The surface this binder covers is built mostly from loops, with the start of a helix and a short stretch of strand alongside. It mixes acidic side chains and lysines with hydrophobic patches and exposed backbone. It belongs to a DUF6894 family protein from Methylobacterium planeticum, and the sequence may represent a single domain.

Target sequence: MPRYYFDLYAGGRTIRDDCGTELPDLKQAGERAIGALADHAQASSPNAPFAGSVTVRDADGGKLMTADMLLRSERRQA

The binder is an antibody Fv, which starts as: VH: QVQLVQSGAEVKKPGASVKVSCKASGYTFTDHSVHWVRQAPGQGLEYMGWIRPKDGETNYAQKFQGRVTMTRDTSISTVYMEVRRLRSDDTAVYYCATATARPKVWGQGTLVTVSS VL: DIVMTQSPSSLSASVGDRVTITCRASQNIYSALHWYQHEPGKAPKLLIYAASNLAGGVTSRFSGSGSGTDFTLTISTLQPEDFATYYCLQMYEFPYTFGGGTKVDIK

Co-folded model of the target and the binder:
């Protein structure tokens, strides 16, 4: 099983993944990356906009995929 | 330096089996999967599958499922690829390659000729 | 299975020419695309990994670009040693699949 590394970028910070996770293929790694973004967004303040991304790397540092998320809430009164 | 050395050329009759060996050196054998790729005469490269030496887990492209078996012997840092019930269209050069992320270092290739 | 379509299937070029080869995936494969050079009688050689990264020991005349479904391999100034067949390989989803190849011949 290949090992994939998930670097999180949110709130002006970078959280590097030095451990990695063994997964069957990149398709499943992508699903995990999206899940990690959703979990991080849910833990953020609900009234603040969320912008974040996860880059999935292989063992040689090759960037295979980037998942981006932008969440905004808008209160309408008209 | 990483090196993969394959067994020599083979000539087989239809219906027979062939087992190609691939001996690894220059890295920790159990750290990386080994890929198998073949090329029939006049054709492109065809991905066959991989084996993970750590536990022997394999994955075969559907075309080869049921006819191909990949095994390893960690004591001699060697993987094996066997094709059963050979047909004339199995004539090809068979390559092993490592590393897990992608084929990077390749064996020299093994010509398998299937003829009556 | 993900189908990788290479074009052209063959081309003729002169030493010094700029050569471009394309590979199109039947679905989004992000940047999980690798390029290989294959000379007859030799093992394939990795040129580019993850769409755009030059493999170790490979001349900078080779470059890769693209993401998603459309990818390009470029040889900036063709040399005598570059006459070979070139293959893309997707490794997004198993089974991994090669393109049909592009043969680069002497004009």
């Amino acid at each position: 099983m290949p090992r994939y590394y998930f670097d999180l970028y949110a709130g002006g910070r970078t959280i590097r993944d030095d451990c990695g996770t063994e997964l069957p293929d990149l398709k499943q790694a992508g699903e995990r990356a999206i899940g990690a973004l959703a979990d991080h967004a849910q833990a953020s303040s609900p009234n603040a906009p969320f912008a974040g991304s996860v880059t999935v790397r292989d063992a040689d540092g090759g960037k295979l995929m980037t998942a981006d998320m932008l969440l905004r809430s808008e209160r309408r009164q008209a | 330096q990483v090196q993969l050395v394959q067994s020599g050329a083979e000539v087989k009759k239809p219906g027979a089996s062939v087992k190609v060996s691939c001996k690894a050196s220059g890295y920790t054998f159990t750290d990386h999967s080994v890929h198998w790729v073949r090329q029939a005469p006049g054709q492109g490269l065809e991905y066959m599958g991989w084996i993970r030496p750590k536990d022997g887990e394999t994955n075969y492209a559907q075309k080869f499922q049921g006819r191909v078996t990949m095994t390893r012997d960690t004591s001699i840092s060697t993987v094996y690829m066997e094709v059963r019930r050979l047909r004339s269209d199995d004539t090809a050069v068979y390559y092993c390659a490592t590393a897990t992320a992608r084929p990077k270092v390749w064996g020299q290739g093994t010509l398998v000729t299937v003829s009556s | 299975d993900i189908v990788m379509t290479q074009s052209p299937s063959s081309l003729s070029a002169s030493v010094g020419d700029r050569v471009t080869i394309t590979c199109r995936a039947s679905q989004n494969i992000y940047s999980a695309l690798h390029w290989y050079q294959h000379e007859p009688g030799k093992a394939p050689k990795l040129l580019i990994y993850a769409a755009s990264n030059l493999a170790g020991g490979v001349t900078s005349r080779f470059s890769g670009s693209g993401s998603g479904t459309d990818f390009t391999l470029t040889i900036s100034t063709l040399q005598p040693e570059d006459f070979a067949t070139y293959y893309c390989l997707q490794m997004y989803e198993f089974p991994y699949t090669f393109g049909g190849g592009t043969k680069v011949d002497i004009k």

Binder residues are marked VH or VL and numbered sequentially along each chain. All structures and outcomes here come from computation, and none from measured binding.

In the starting model, VH R52 forms a salt bridge with target E22, and VH R102 pairs with target D58 and D60. VL S31 hydrogen-bonds backbone to backbone with target L64 in the strand. VL Y92 does likewise with target L26 and K27 in the helix, and VL E93 pairs with that lysine. Each step alters the working design, meaning the best one so far.

Step 1, VL Y30P+E93Q, brings a large predicted loss. VL Y30 normally rests on target M65, and VL E93 offers its charge to target K27. Proline removes the aromatic ring and restricts the backbone, while glutamine removes the charge. The variant cannot be placed reliably on the target, so either could be responsible.

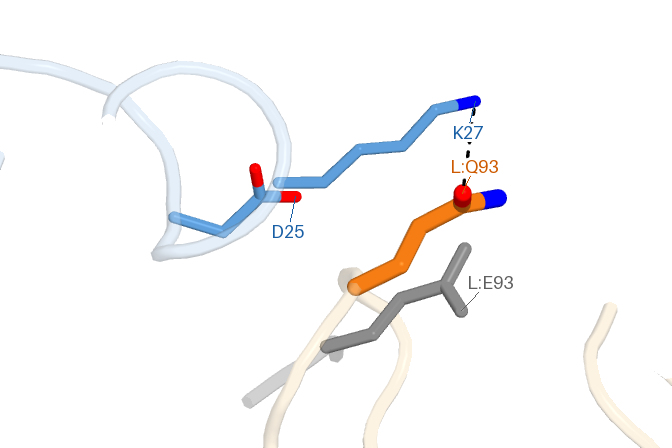
VL E93Q near target D25 and K27, with the old side chain gray, the new one orange and target residues blue. Dashes in these pictures mark polar contacts in a single prediction; the text goes by what most predictions agree on, which may be fewer bonds.

Step 2, VH R52T+A101L, is predicted to be very harmful. Threonine cannot reproduce the salt bridge from VH R52 to target E22, and leucine may crowd the spot where VH A101 meets target D58. Both explanations are inferences, since no dependable complex emerges.

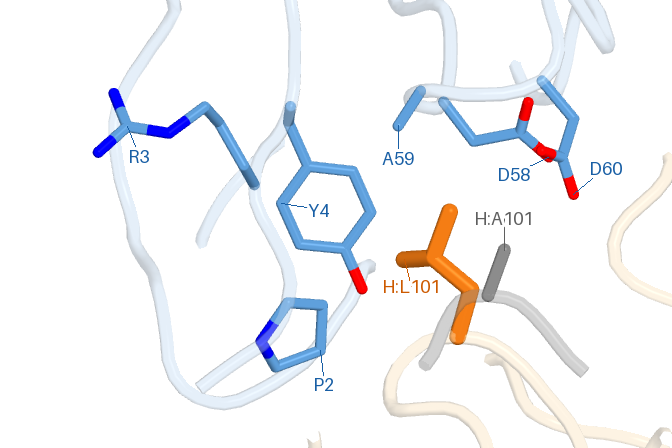
VH A101L with target P2, R3, Y4, D58, A59 and D60.

Step 3, VH K104Q + VL S31L, gives a predicted gain and becomes the working design. VL L31 keeps the backbone bond to target L64 and extends its packing to target K63, whose long hydrocarbon stem suits a leucine. VH position 104 only grazes target D60, before and after. Elsewhere, VH K54 gains a salt bridge to target E22, while VH A101 and VL Y49 lose their packing on target D58 and G62, respectively. The leucine offers the more visible explanation, but neither substitution is tested alone.

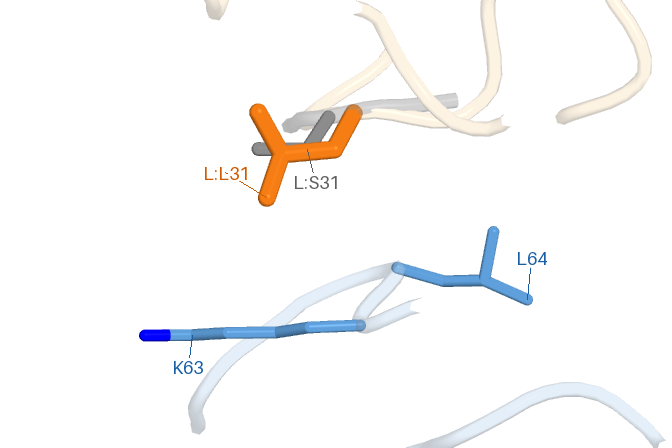
VL S31L beside target K63 and L64.

Step 4, VL E93L, results in a predicted loss. Leucine still lies against target K27 but cannot form the salt bridge. This suggests that the negative charge contributes something packing alone does not replace.

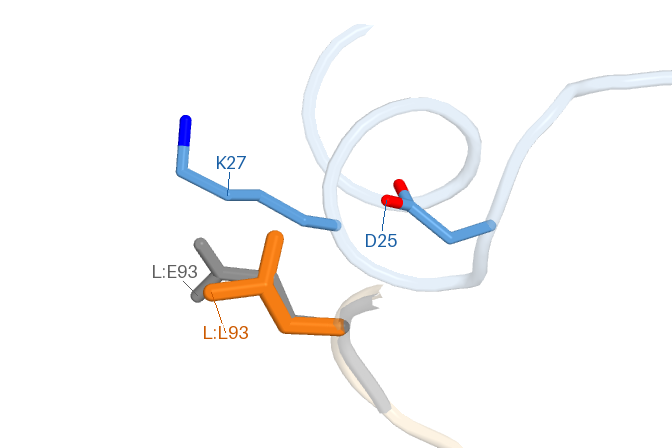
VL E93L beside target D25 and K27.

In step 5, VL Y30L+L31P, the predicted loss is large. The replaced residues lie along target K63, L64 and M65, and the variant has no trustworthy placement. Proline lacks an amide hydrogen and could disrupt the backbone pairing with target L64, though losing the tyrosine ring may also matter.

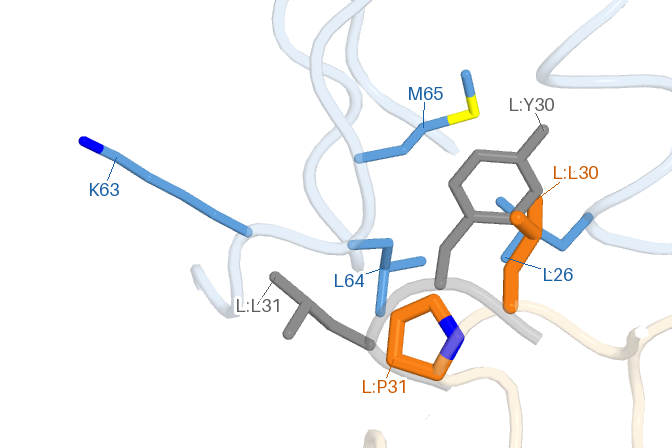
VL Y30L+L31P with target L26, K63, L64 and M65.

Step 6, VH E57Q + VL Y92F+F94M, is predicted to do substantial harm. The local contacts do not explain this: VH Q57 still brushes target M1, VL F92 holds target L26 and K27, and VL M94 keeps the backbone bond to target D25. The visible losses lie elsewhere, between VH K54 and target E22 and between VH T100 and target P2.

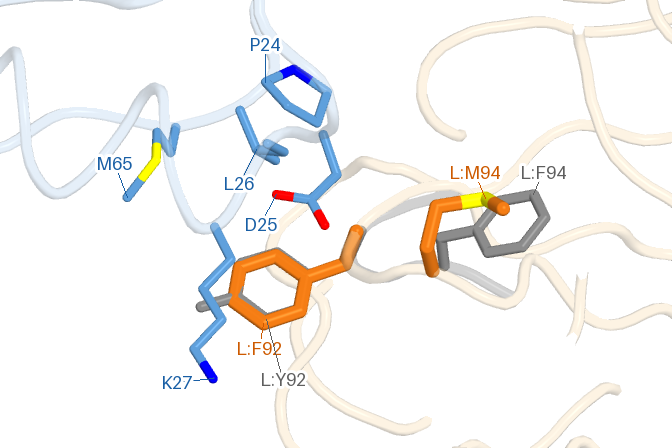
VL Y92F+F94M with target P24, D25, L26, K27 and M65.

Step 7, VL Y30R+Y92A+Y96I, produces a large predicted loss. In the working design these tyrosines contact target M65, the helix and the backbone of target P24, respectively. Removing their rings together plausibly strips away too much contact surface, but the new complex is too uncertain to interpret.

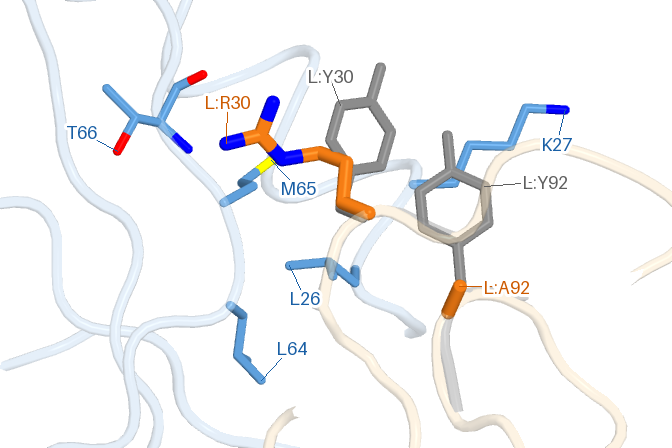
VL Y30R+Y92A, overlaid on the earlier design's pose, with target L26, K27, L64, M65 and T66.

Step 8, VL Y92V, is predicted to be very harmful on its own. Valine preserves the backbone bonds to target L26 and K27 but no longer packs against the lysine, and the bridge from VH K54 to target E22 also disappears. Backbone bonding is apparently insufficient here, and the short, branched side chain seems a poor match for tyrosine's reach.

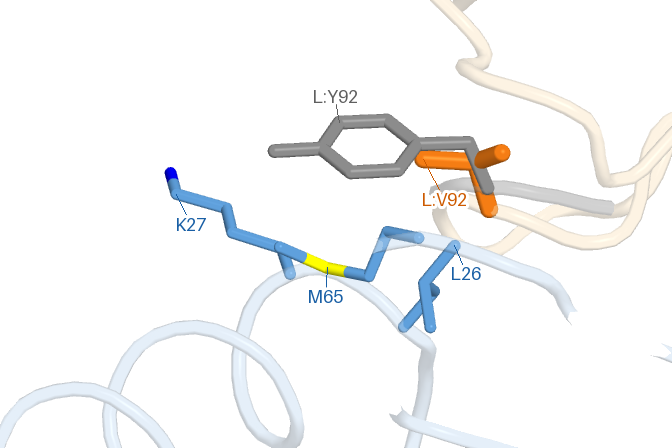
VL Y92V beside target L26, K27 and M65.

With step 9, VL Y30D+E93F+F94W, comes a large predicted loss. No reliable arrangement is found. Losing the charge opposite target K27 probably contributes, as in step 4, but the variant also puts an acid by hydrophobic target M65 and a larger ring by target D25.

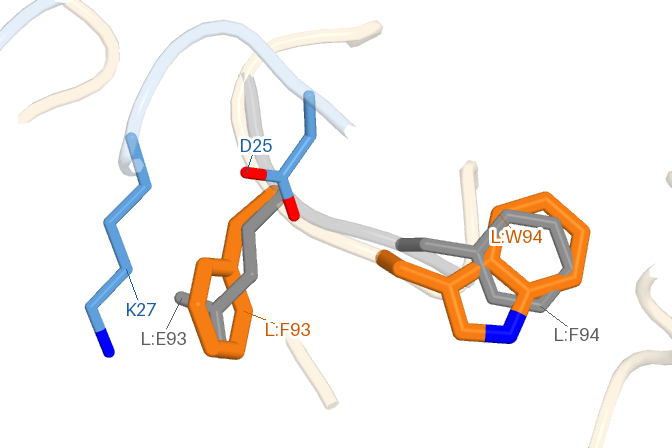
VL E93F+F94W, superimposed on the earlier design's pose, with target D25 and K27.

Step 10, VH T100S, is predicted to be harmless but no improvement, so threonine stays. Serine gives up the packing on target P2 and only skims target M1 and P2, while VH K54 comes near the like charge of target R3. The threonine methyl group appears to matter little in this setting.

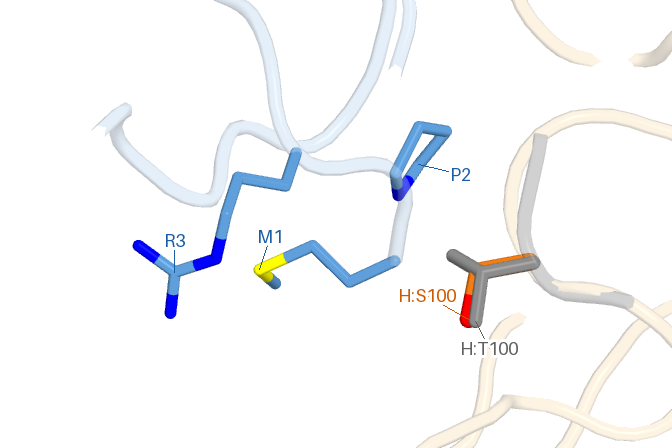
VH T100S beside target M1, P2 and R3.

Step 11, VH E57A + VL A50W, leads to a large predicted loss. VH E57 has only marginal contact with target M1, whereas VL A50 sits against target G62. Tryptophan may not fit so close to the target backbone, although the paired substitutions and the lack of a credible complex leave this unproven.

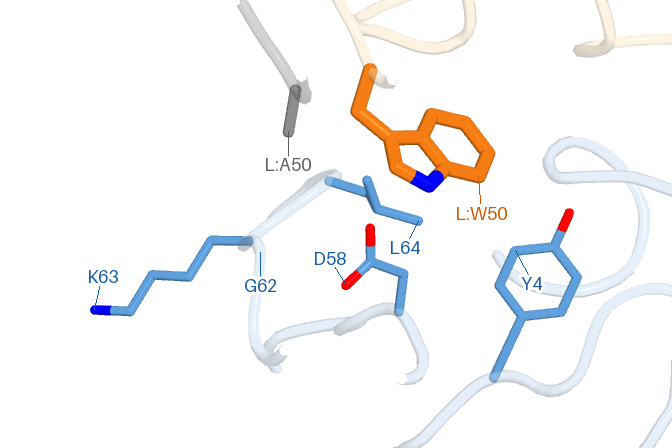
VL A50W with target Y4, D58, G62, K63 and L64.

Step 12, VL Y96F, leaves the prediction essentially unchanged and is not kept. Without the hydroxyl, the hydrogen bond to the backbone of target P24 goes, and the ring settles against target P2 and D25. That bond seems dispensable when aromatic packing takes its place.

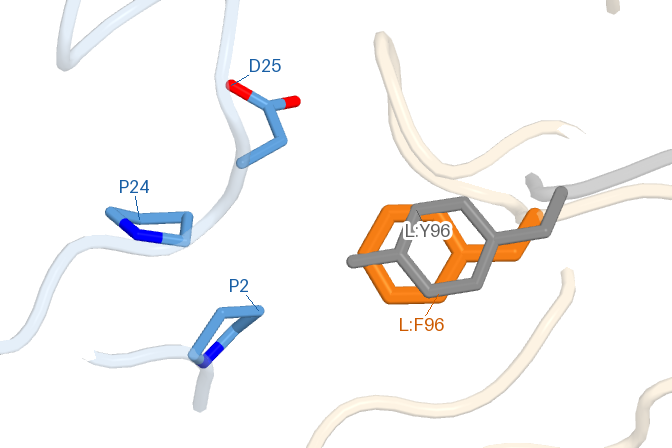
VL Y96F beside target P2, P24 and D25.

Step 13, VH T100L + VL Y92V, is predicted to be harmful. The valine again loses packing on target K27, and VH K54 again parts from target E22. VH L100 trades target P2 for a backbone bond to target R3 and packing on target R3 and A59. Other contacts appear too, including a backbone bond from VL M91 to target L26. The loss is milder than with valine alone in step 8, so the leucine may partly compensate.

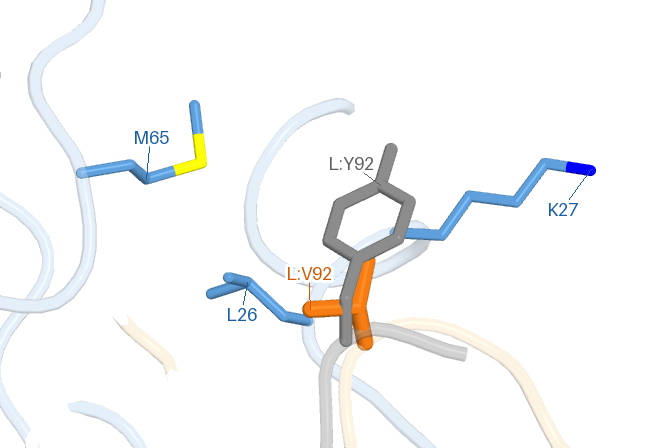
VL Y92V with target L26, K27 and M65.

For step 14, VH T100V + VL Y92L, the prediction is a large loss. The original residues touch target P2 and the helix, respectively, and their replacements cannot be positioned with confidence. The result fits a preference for tyrosine at VL 92 without isolating it.

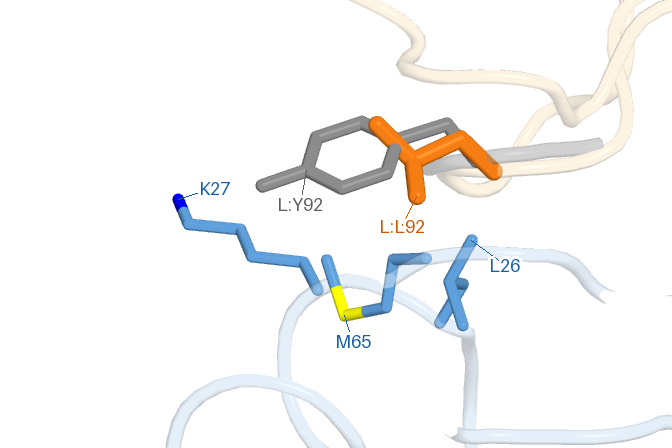
VL Y92L, overlaid on the earlier design's pose, with target L26, K27 and M65.

Step 15, VH W50M, is predicted to be helpful and is carried forward. Tryptophan packs only against target M1, whereas methionine also reaches target P2 and P24. A flexible hydrophobic chain may follow this uneven patch better than a rigid ring. The surroundings shift as well: VH E57, VH A101 and VL Y49 gain packing on target M1, D58 and G62, respectively. VH K54 loses its bridge to target E22, and VH T100 leaves target P2.

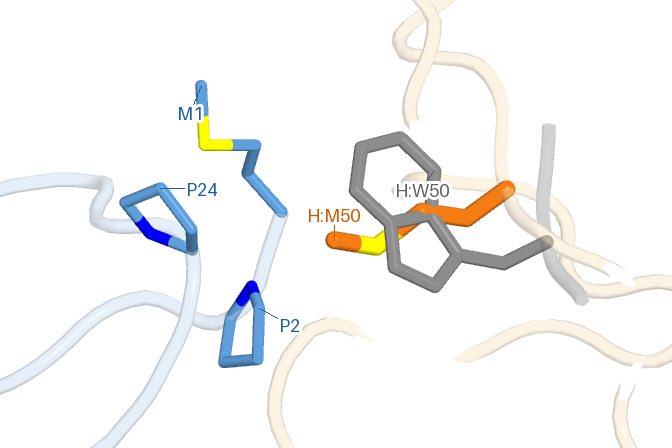
VH W50M beside target M1, P2 and P24.

Step 16, VH A99G+T100S + VL Y96W, yields a predicted gain and is kept. VH position 99 makes no lasting target contact in either form. VH T100, by now bonded to the backbone of target R3, becomes a serine that hydrogen-bonds to target D60. VL W96 exchanges the bond to target P24 for packing on target P2 and D25, while VH M50 loses its target packing. Phenylalanine makes the same exchange without benefit in step 12, and serine alone is neutral in step 10, so no single substitution can be credited.

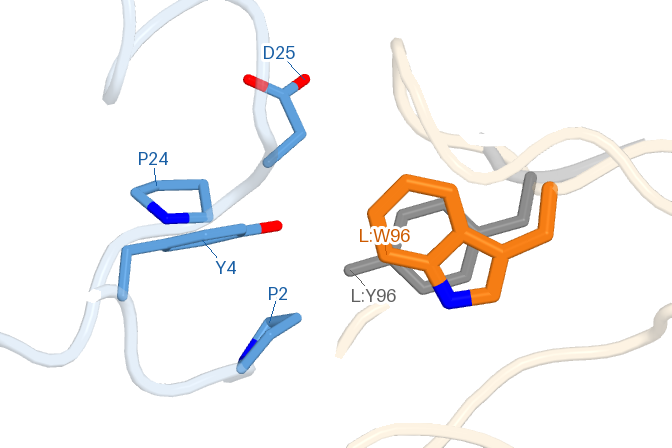
VL Y96W with target P2, Y4, P24 and D25.

This last design is the best overall, a large predicted gain over the start. It carries VH W50M+A99G+T100S+K104Q and VL S31L+Y96W, and its interface is modelled with confidence.

Final sequence: VH: QVQLVQSGAEVKKPGASVKVSCKASGYTFTDHSVHWVRQAPGQGLEYMGMIRPKDGETNYAQKFQGRVTMTRDTSISTVYMEVRRLRSDDTAVYYCATGSARPQVWGQGTLVTVSS VL: DIVMTQSPSSLSASVGDRVTITCRASQNIYLALHWYQHEPGKAPKLLIYAASNLAGGVTSRFSGSGSGTDFTLTISTLQPEDFATYYCLQMYEFPWTFGGGTKVDIK

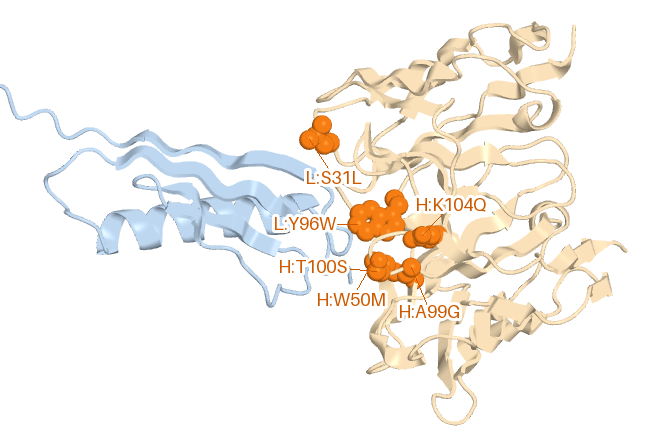
The whole final complex, with the target pale blue, the binder pale orange and side chains that differ from the start as orange spheres.

For this target, the predictions favor backbone pairing supported by well-fitted side chains. The clearest preferences lie at the target helix: tyrosine at VL 92 to cover target L26 and K27, and glutamate at VL 93 to pair with the lysine. Along the strand and its preceding loop, the favored design has aromatic VL Y30, hydrophobic VL L31 and small VL A50, though these are only varied in combinations. Positive VH R52 and VH R102 meet the target's acids, the latter never being substituted. Near the target's N-terminus, the predictions favor methionine over tryptophan at VH 50, and accommodate an aromatic ring at VL 96 with small residues at VH 99 and 100. They argue against aliphatic replacements at VL 92 and against removing the charge at VL 93. With less certainty, they also discourage proline at VL 30 or 31, bulk at VL 50 or VH 101, and losing the arginine at VH 52.